# A nanobody against an AraC/XylS-type domain from Stenotrophomonas

A loop phenylalanine stands at the centre of this site, touched by binder residues from all three CDRs. It belongs to an HTH araC/xylS-type domain-containing protein from Stenotrophomonas, a member of a family of DNA-binding transcription regulators. The binder is a nanobody, numbered here sequentially along the chain.

Target sequence: MRRAIDYIEQHLYEPVCVEQLAAAACMSRFHFARTFRAHTGLSPMEYLRQRRIEQARHLLREGGRKVCQVASDLCFFDQSHFVRSFRRATGCTPARYAAAARAA

Starting nanobody: QVQLQESGGGLVQAGGSLRLSCAASGYSPSDYDMGWYRQAPGKEREFVAAIYWDDRLSYADSVKGRFTISRDNAKNTVYLQMNSLKPEDTAVYYCAAKDRSSGMLSYWGQGTQVTVSS

This is the structural model for those sequences.
Amino acid sequence: MRRAIDYIEQHLYEPVCVEQLAAAACMSRFHFARTFRAHTGLSPMEYLRQRRIEQARHLLREGGRKVCQVASDLCFFDQSHFVRSFRRATGCTPARYAAAARAA
Amino acid sequence: QVQLQESGGGLVQAGGSLRLSCAASGYSPSDYDMGWYRQAPGKEREFVAAIYWDDRLSYADSVKGRFTISRDNAKNTVYLQMNSLKPEDTAVYYCAAKDRSSGMLSYWGQGTQVTVSS
């Protein structure tokens, strides 16, 4: 499990599939997905999404990037998917989050 | 195993046209959102076009009106018709698919080079 989590941390800015994570853990895809959920409470791709949203918070606080570029950098399919995921995880839109970070 | 294979790239003069193809295996493109992205040397990766499972289309402003995305469900293939090509369109073009359970890109092809000379 640690090797798969390390792989996730090292590849936040690159496309990642479940097959790559399972290979990093030296497991078949089926056993990996079940074991990962048992250890973390999340599917592998849900865990990856949460990590990417946390990284997005850091990028938005730094400023200097458009929301669409942050979504692309972190390999969301498009801006709409990123905004939806960000809002679900944080309670506000990326644009509103970035504005609040500048005001603080 | 999911595989995406691009073809149709090449060298073309400005004003010309190319049609890129993306053959998918391991799942049907009509069940997933599929897209085209491009990256020029020294530049960031850029969204170009997407076709969604419900047949909605999306385009980057820089290609709107010139590029058309479509699919052929019988061949499991997504196309990008590129017309009125400009030198600024020169890049490696990637076909990509999102993971079915997330909103993130999980599968990319090898890329196909498009070069537009003036």

The phenylalanine is Phe77. In the starting design it was packed against by Asp33 of CDR1, Ala50 and Tyr52 of CDR2, and Lys98 and Leu105 of CDR3. Around it lie target residues of two characters: a greasy group that includes Cys17, Met45, Cys75 and Phe76, and a basic group on the helices that includes Arg49 and Arg52. The framework contributed too, with Glu44 hydrogen-bonded to target Gln69.

The structures are models, and every effect on binding described below is a computed interface score, not a laboratory result. Each design was built from the running best and compared with it.

## S102G and L105M

Both swaps fell in CDR3. Ser102 only grazed target Met45 and Arg49. Leu105 did more, packing on Cys75 and Phe77 while its backbone paired with that of Cys75. With glycine and methionine in their places, the design was inferior by the score, and by a wide margin, so the start remained the running best. The model gave no reliable placement for this variant, so its contacts cannot be read. Both new residues are more flexible, which may have loosened the loop.

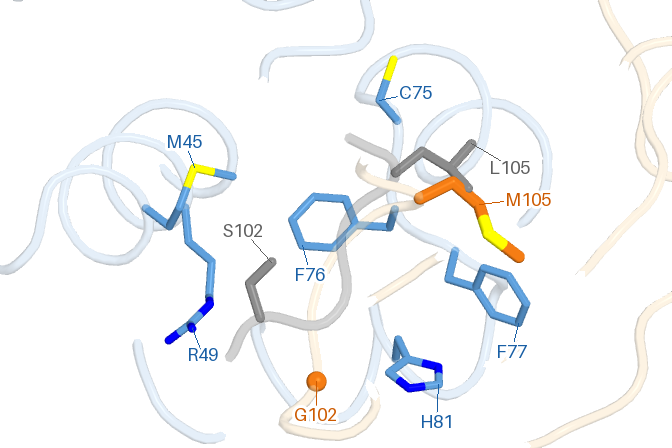
S102G and L105M laid onto the earlier design's pose, with old side chains gray, new ones orange, and target residues including Met45, Arg49, Cys75 and Phe77 blue. Here and below, any dashes link polar atoms that lie close in one sampled model; some don't hold up in repeat predictions, and the text doesn't count them.

## K98N, S102E and L105F

The next design again started from the original sequence. Lys98 packed on target Phe77 and His81; Ser102 and Leu105 had the roles just described. Computed binding was essentially unchanged, and the running best stayed put. Asn98 kept Phe77 but lost His81. Glu102 formed a salt bridge with Arg49, and Phe105 kept the Cys75 pairing while spreading onto Phe76. Asp99, not itself altered, lost its packing on Met45. Gains and losses may simply have offset each other.

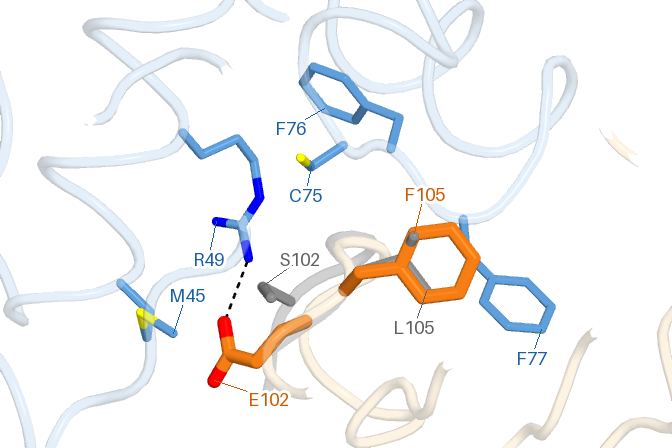
S102E and L105F beside target residues Met45, Arg49, Cys75, Phe76 and Phe77.

## M34Y, Y52L and S106V

Met34 in CDR1 brushed Phe77. Tyr52 packed on Phe77 and hydrogen-bonded to target Asp78, while Ser106 packed on Cys17 and hydrogen-bonded to the backbone of Val16. This triple swap is expected to be a weaker binder, and it was set aside. Its pose was too uncertain to interpret. A reasonable inference is that Y52L and S106V hurt by removing hydroxyl groups that had made hydrogen bonds, though neither was tested alone.

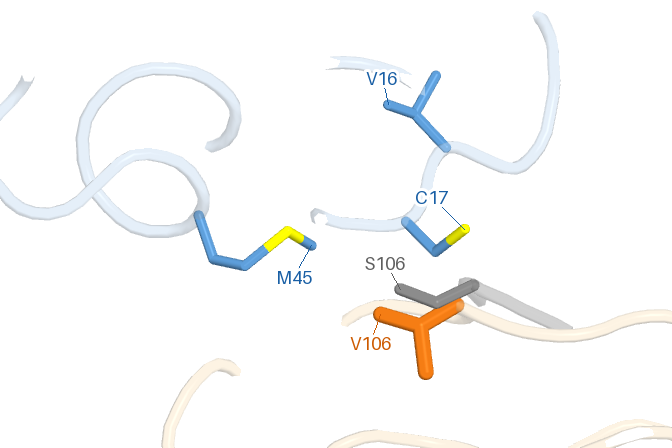
S106V near target residues Val16, Cys17 and Met45.

## D33A, D99R and Y107L

Here Asp33, packed on Phe77, became alanine; Asp99, packed on Met45, became arginine; and Tyr107, packed on Cys17, became leucine. The combination is predicted to impair binding severely, leaving the starting design in the lead. No trustworthy set of new contacts emerged. D99R swaps an acid for a base on a target face already rich in arginine, which probably counted against it, but the three effects cannot be separated.

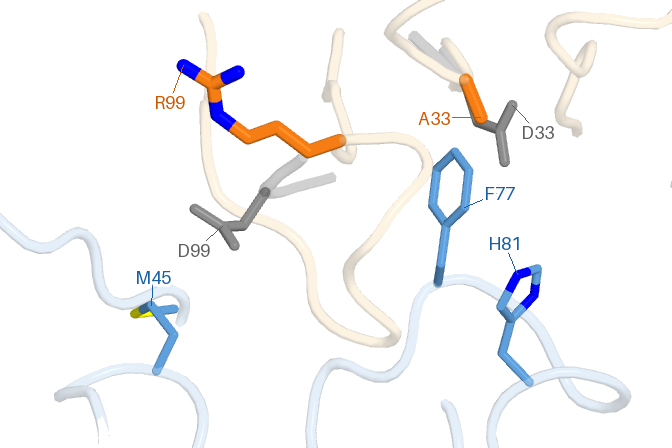
D33A and D99R with target residues Met45, Phe77 and His81.

## D33N, S102G and M104R

Met104 was the broadest CDR3 contact, packing on target Leu48, Arg49, Arg52 and Phe76. This design made it arginine, along with D33N at the Phe77 contact and S102G at the lightly used loop position. Computed binding went down sharply, and the running best did not change. The modelled complex was again too uncertain for its contacts to be trusted. Placing a positive side chain beside Arg49 and Arg52 would be expected to cause repulsion, a likely contributor.

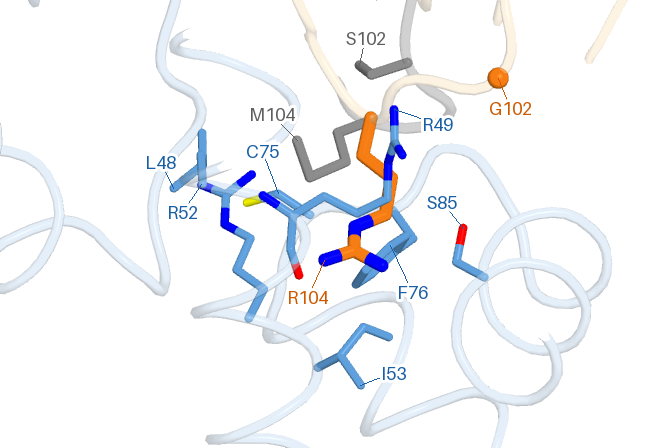
S102G and M104R laid onto the earlier design's pose, near target residues Leu48, Arg49, Arg52 and Phe76.

## D33N, D99W and S102R

D33N returned, now with tryptophan for the Asp99 that packed on Met45 and arginine for the Ser102 that skimmed Met45 and Arg49. By the score the result was far inferior, and the start was kept. The interface could not be modelled with confidence. S102R brings like charge towards Arg49, the opposite of the well-tolerated S102E, so repulsion is a fair suspicion.

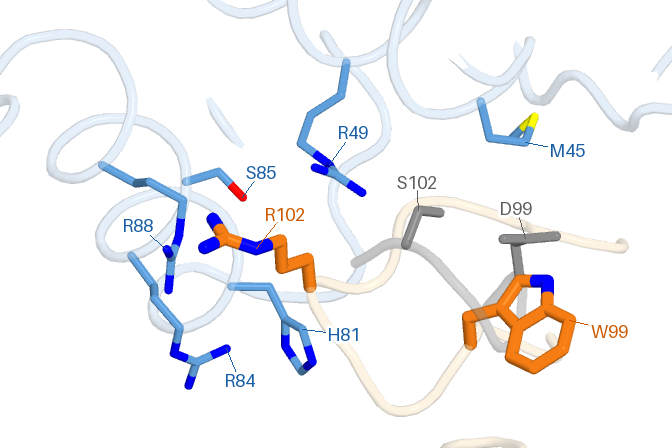
D99W and S102R laid onto the earlier design's pose, near target residues including Met45, Arg49, Arg84 and Arg88.

## D33E, M34L and L105N

D33E lengthened the acid against Phe77, M34L altered its lightly touching neighbour, and L105N replaced the leucine packed on Cys75 and Phe77. This too is expected to be a much weaker binder, and it was not carried forward. No dependable contacts were available. The polar asparagine is poorly matched to the greasy surface that Leu105 had covered, which may explain part of the loss.

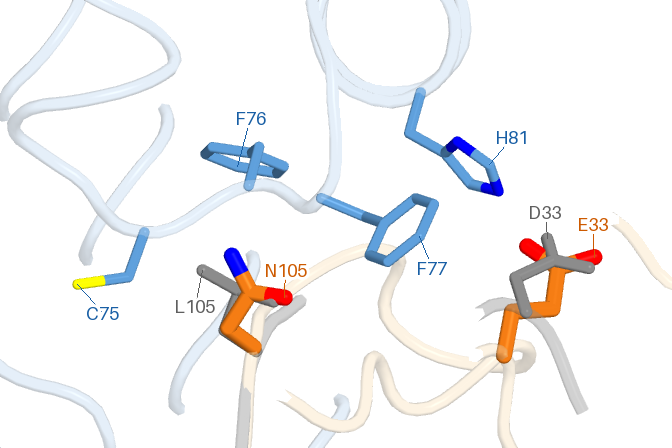
D33E and L105N laid onto the earlier design's pose, near target residues Cys75, Phe76, Phe77 and His81.

## G103D and L105I

Gly103 had no side chain to offer, but its backbone paired with that of Phe77. This design gave the position an aspartate and exchanged Leu105 for its branched isomer, isoleucine. It is predicted to improve binding greatly, and it became the running best.

Asp103 kept the backbone pairing and added salt bridges with target Arg49 and Arg88, a hydrogen bond to Ser85, and packing on Phe76 and His81. Ile105 held Cys75 and Phe77 and also reached Pro15. Asp99 lost Met45, and Ser106 lost its hydrogen bond to Val16. An acid set among arginines is the likeliest source of the gain, although L105I was not tested apart from it.

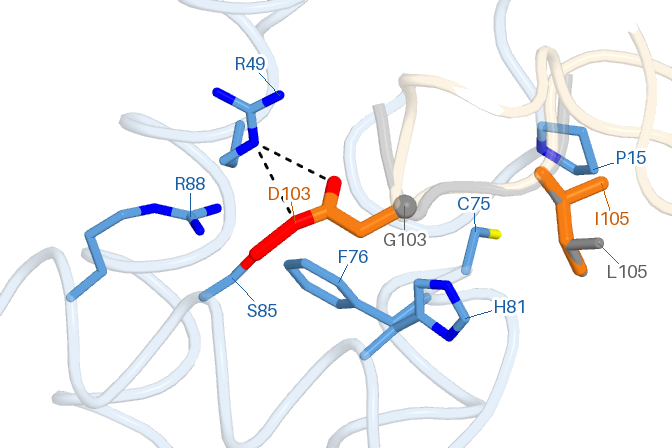
G103D and L105I with target residues including Pro15, Arg49, Cys75, Ser85 and Arg88.

## I105L and S106F

From the new running best, Ile105 went back to leucine, and Ser106, still packed on Cys17, became phenylalanine. The pair was far inferior by the score, so Ile105 and Ser106 stayed. Leu105 reproduced every contact listed for Ile105. Phe106 left Cys17 for Met45, Tyr37 lost its packing on Phe77, and Tyr107 lost a hydrogen bond to Glu19. The bulk of Phe106 is the more likely culprit.

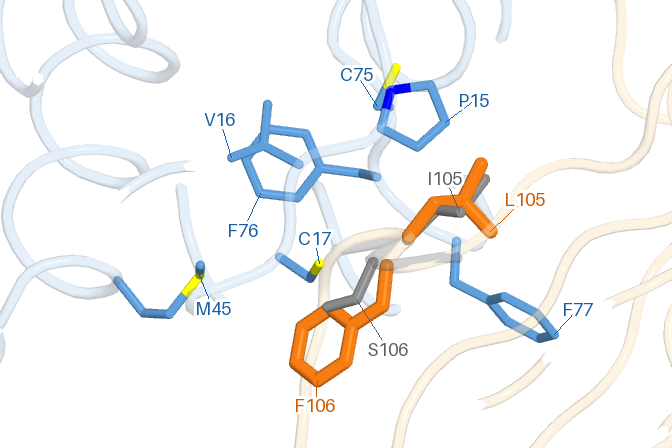
I105L and S106F near target residues including Pro15, Cys17, Met45 and Phe77.

## K98Q, M104Y and S106W

Three CDR3 contacts changed together: Lys98 on Phe77 and His81, Met104 on its patch of Leu48, Arg49, Arg52 and Phe76, and Ser106 on Cys17. Computed binding dropped heavily, and the running best held. The new contacts could not be assigned with confidence. Tryptophan is much larger than the serine it replaced, so crowding may have contributed.

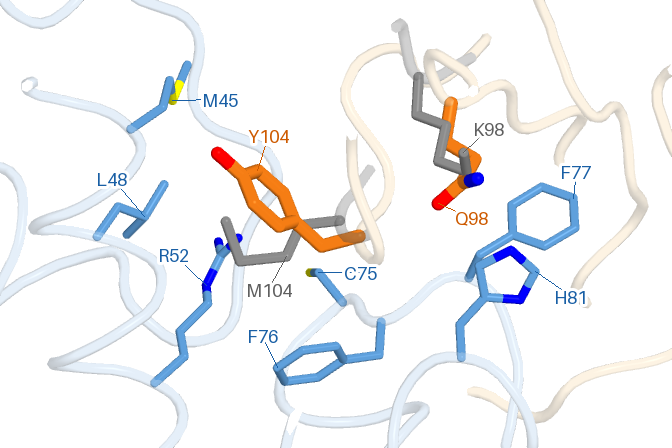
K98Q and M104Y near target residues including Met45, Leu48, Arg52, Phe77 and His81.

## D33L and G35L

In CDR1, Asp33 packed on Phe77 and Gly35 made only slight contact with it. Turning both into leucine is predicted to impair binding badly, and the design was dropped. The binding pose was unreliable. Leucine adds bulk where glycine had no side chain, a plausible problem, but D33L could equally be responsible.

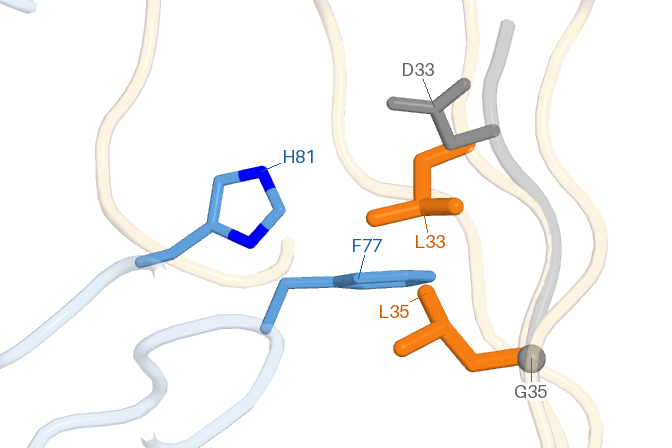
D33L and G35L laid onto the earlier design's pose, near target residues Phe77 and His81.

## S102E, D103E and S106D

This design put acids at three CDR3 positions. Ser102 now lightly touched His81, Asp103 held its arginines, Ser85, Phe76 and His81, and Ser106 packed on Cys17. By the score it was level with the running best, which was retained. Glu103 preserved both salt bridges and the backbone pairing but lost Ser85 and Phe76. Glu102 packed on Met45, while Asp106 made only fleeting contacts. Keeping the negative charge at 103 probably helped the design hold its ground.

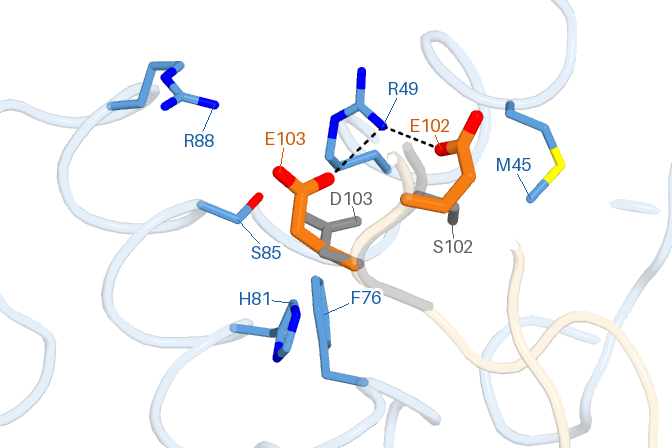
S102E and D103E near target residues including Met45, Arg49, Ser85 and Arg88.

## D103I and I105T

Asp103, with its salt bridges to Arg49 and Arg88, became isoleucine, and Ile105, packed on Pro15, Cys75 and Phe77, became threonine. The outcome was a large fall in computed binding, and neither swap was kept. Both backbone pairings survived. Ile103 packed on Arg49, Phe76 and His81 but could form no salt bridge; Thr105 kept only Pro15 as a packing partner. Lost charge and lost greasy contact are both likely causes, and this design does not divide the blame.

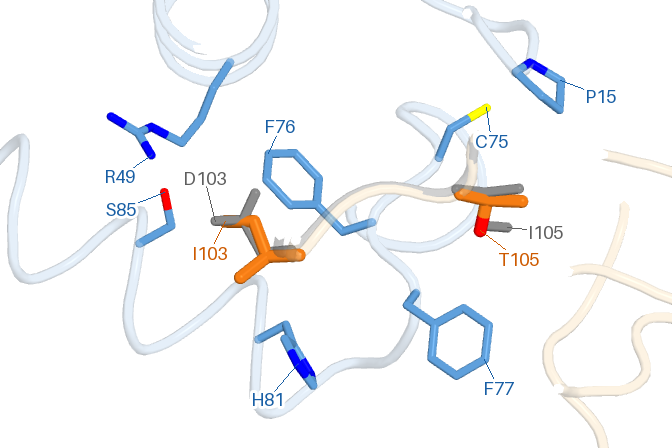
D103I and I105T with target residues including Pro15, Arg49, Cys75, Phe77 and Ser85.

## K98P and M104V

Lys98, on Phe77 and His81, became proline, and the far-reaching Met104 became valine. This is expected to be a far weaker binder, and the running best was unchanged. No firm contacts could be read from the model. Valine is shorter than methionine and probably cannot cover the same patch, though K98P may also have done harm.

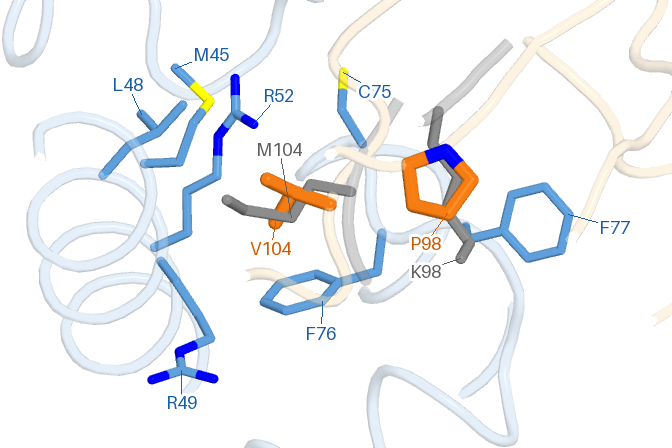
K98P and M104V near target residues including Leu48, Arg49, Arg52, Phe76 and Phe77.

## M34V and K98E

Met34 still did little more than touch Phe77, and Lys98 packed on Phe77 and His81. With valine and glutamate there, the design was inferior by the score, a plain loss but not among the largest. Val34 behaved like Met34. Glu98 kept Phe77 and hydrogen-bonded to His81. Asp103 traded its Arg49 salt bridge for one with Arg84 and lost Phe76, while Met104 gained Met45. These contacts do not clearly account for the drop.

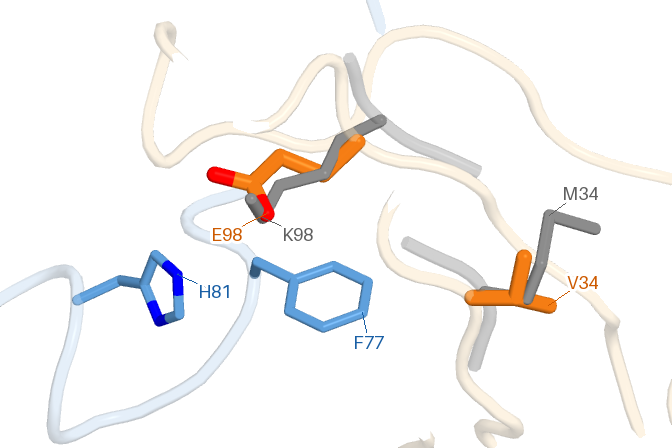
M34V and K98E near target residues Phe77 and His81.

## D33L, G35M and S106N

D33L came back, with methionine at Gly35 and asparagine at Ser106, the residue packed on Cys17. Computed binding again went down by a large amount, and the design was discarded. The model did not settle on a credible interface. As with G35L, a bulky side chain replaced glycine, which may have disturbed the Phe77 contact region, but the S106N effect remains unknown.

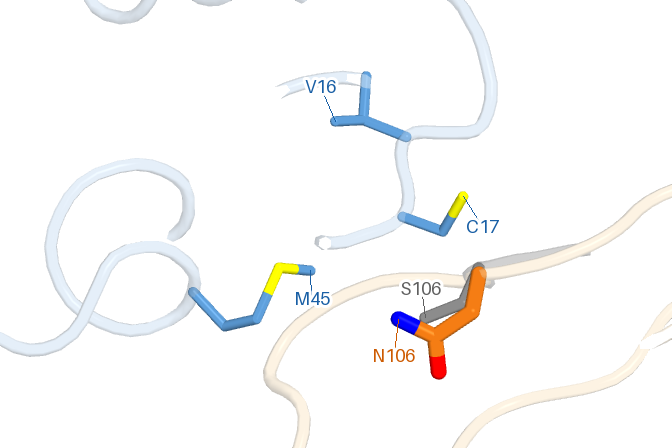
S106N laid onto the earlier design's pose, near target residues Val16, Cys17 and Met45.

## W53R, S58N and S106G

Neither Trp53 nor Ser58, both in CDR2, had a steady contact with the target; Ser106 packed on Cys17. The triple swap is expected to be a stronger binder, a clear improvement, and it became the running best.

Arg53 still touched nothing steadily. Asn58 hydrogen-bonded to target Asp78. Gly106 made only slight contact, but Trp108 gained packing on Val16 and Cys17, and Met104 gained Met45. Asp103 lost its Arg49 salt bridge and Phe76 packing, so those losses need not be costly. The new Asn58 bond is a likely benefit, but no swap was isolated.

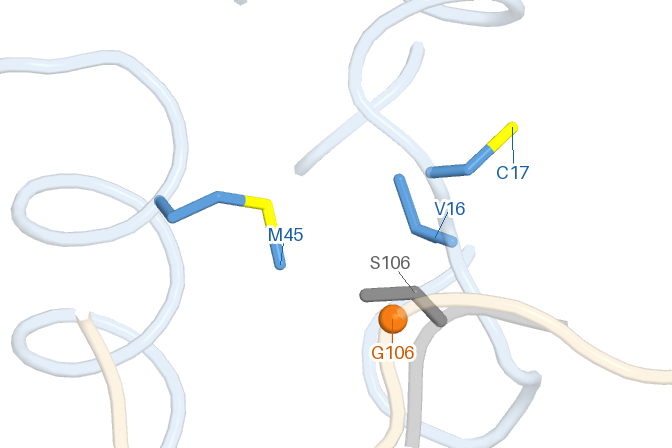
S106G near target residues Val16, Cys17 and Met45.

## M34L, I105T and Y107F

Met34 brushed Phe77, Ile105 packed on Cys75 and Phe77, and Tyr107 packed on Cys17. Replacing them with leucine, threonine and phenylalanine made the design far inferior by the score, so the running best stood. Leu34 and Phe107 kept their predecessors' contacts. Thr105 kept the Cys75 backbone pairing but packed only on Pro15, and Trp108 lost Val16. The smaller, more polar Thr105 is the leading suspect, as its earlier appearance also accompanied a large loss.

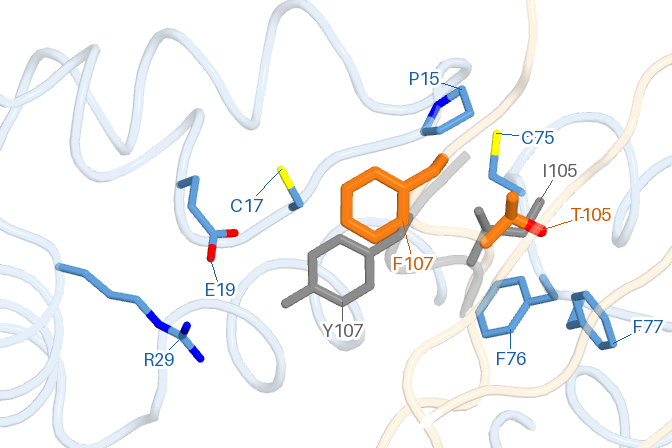
I105T and Y107F near target residues including Pro15, Cys17, Cys75 and Phe77.

## The best design

The best design overall carries W53R, S58N, G103D, L105I and S106G, and its computed binding is far better than that of the start.

Final nanobody: QVQLQESGGGLVQAGGSLRLSCAASGYSPSDYDMGWYRQAPGKEREFVAAIYRDDRLNYADSVKGRFTISRDNAKNTVYLQMNSLKPEDTAVYYCAAKDRSSDMIGYWGQGTQVTVSS

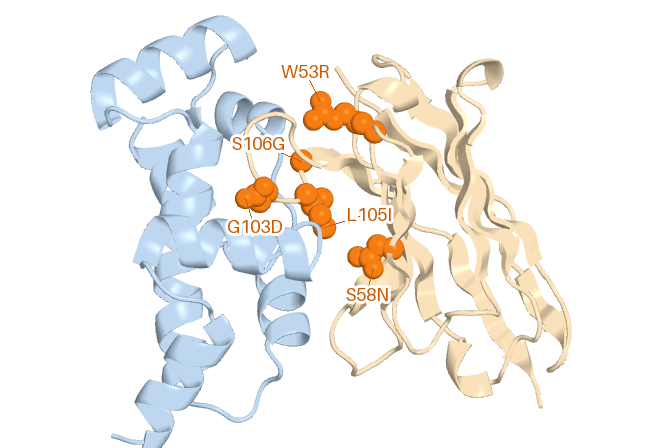
The whole final complex, target pale blue and binder pale orange, with the side chains that differ from the start as orange spheres.

## What this target wants from a binder

The predictions favor a binder that closes around Phe77 and Cys75 with greasy CDR3 contacts. Position 105 is central: isoleucine served best, leucine made similar contacts and phenylalanine was tolerated, while designs with asparagine, threonine or methionine fell far behind. Position 104 favors methionine, whose long, uncharged side chain spans Leu48, Arg49, Arg52 and Phe76; arginine, tyrosine and valine all accompanied large losses.

Position 103 favors an acid. Aspartate came with the largest gain and glutamate held level, near a basic patch where the exact arginine partner can shift. At 102, glutamate was tolerated twice, whereas arginine appeared only in a poor design. Position 106 seems to want something small: glycine was part of an improvement, and phenylalanine and tryptophan of steep losses.

In CDR2, Tyr52 and Asn58 both hydrogen-bond to Asp78 and look worth keeping. In CDR1, every design that changed Asp33 scored much worse, but always alongside other swaps, so caution there is sensible rather than proven. The same holds for bulk at Gly35. What to avoid, on these predictions, is added positive charge near Arg49 and Arg52, polar side chains against Cys75 and Phe77, and large ones beside Cys17.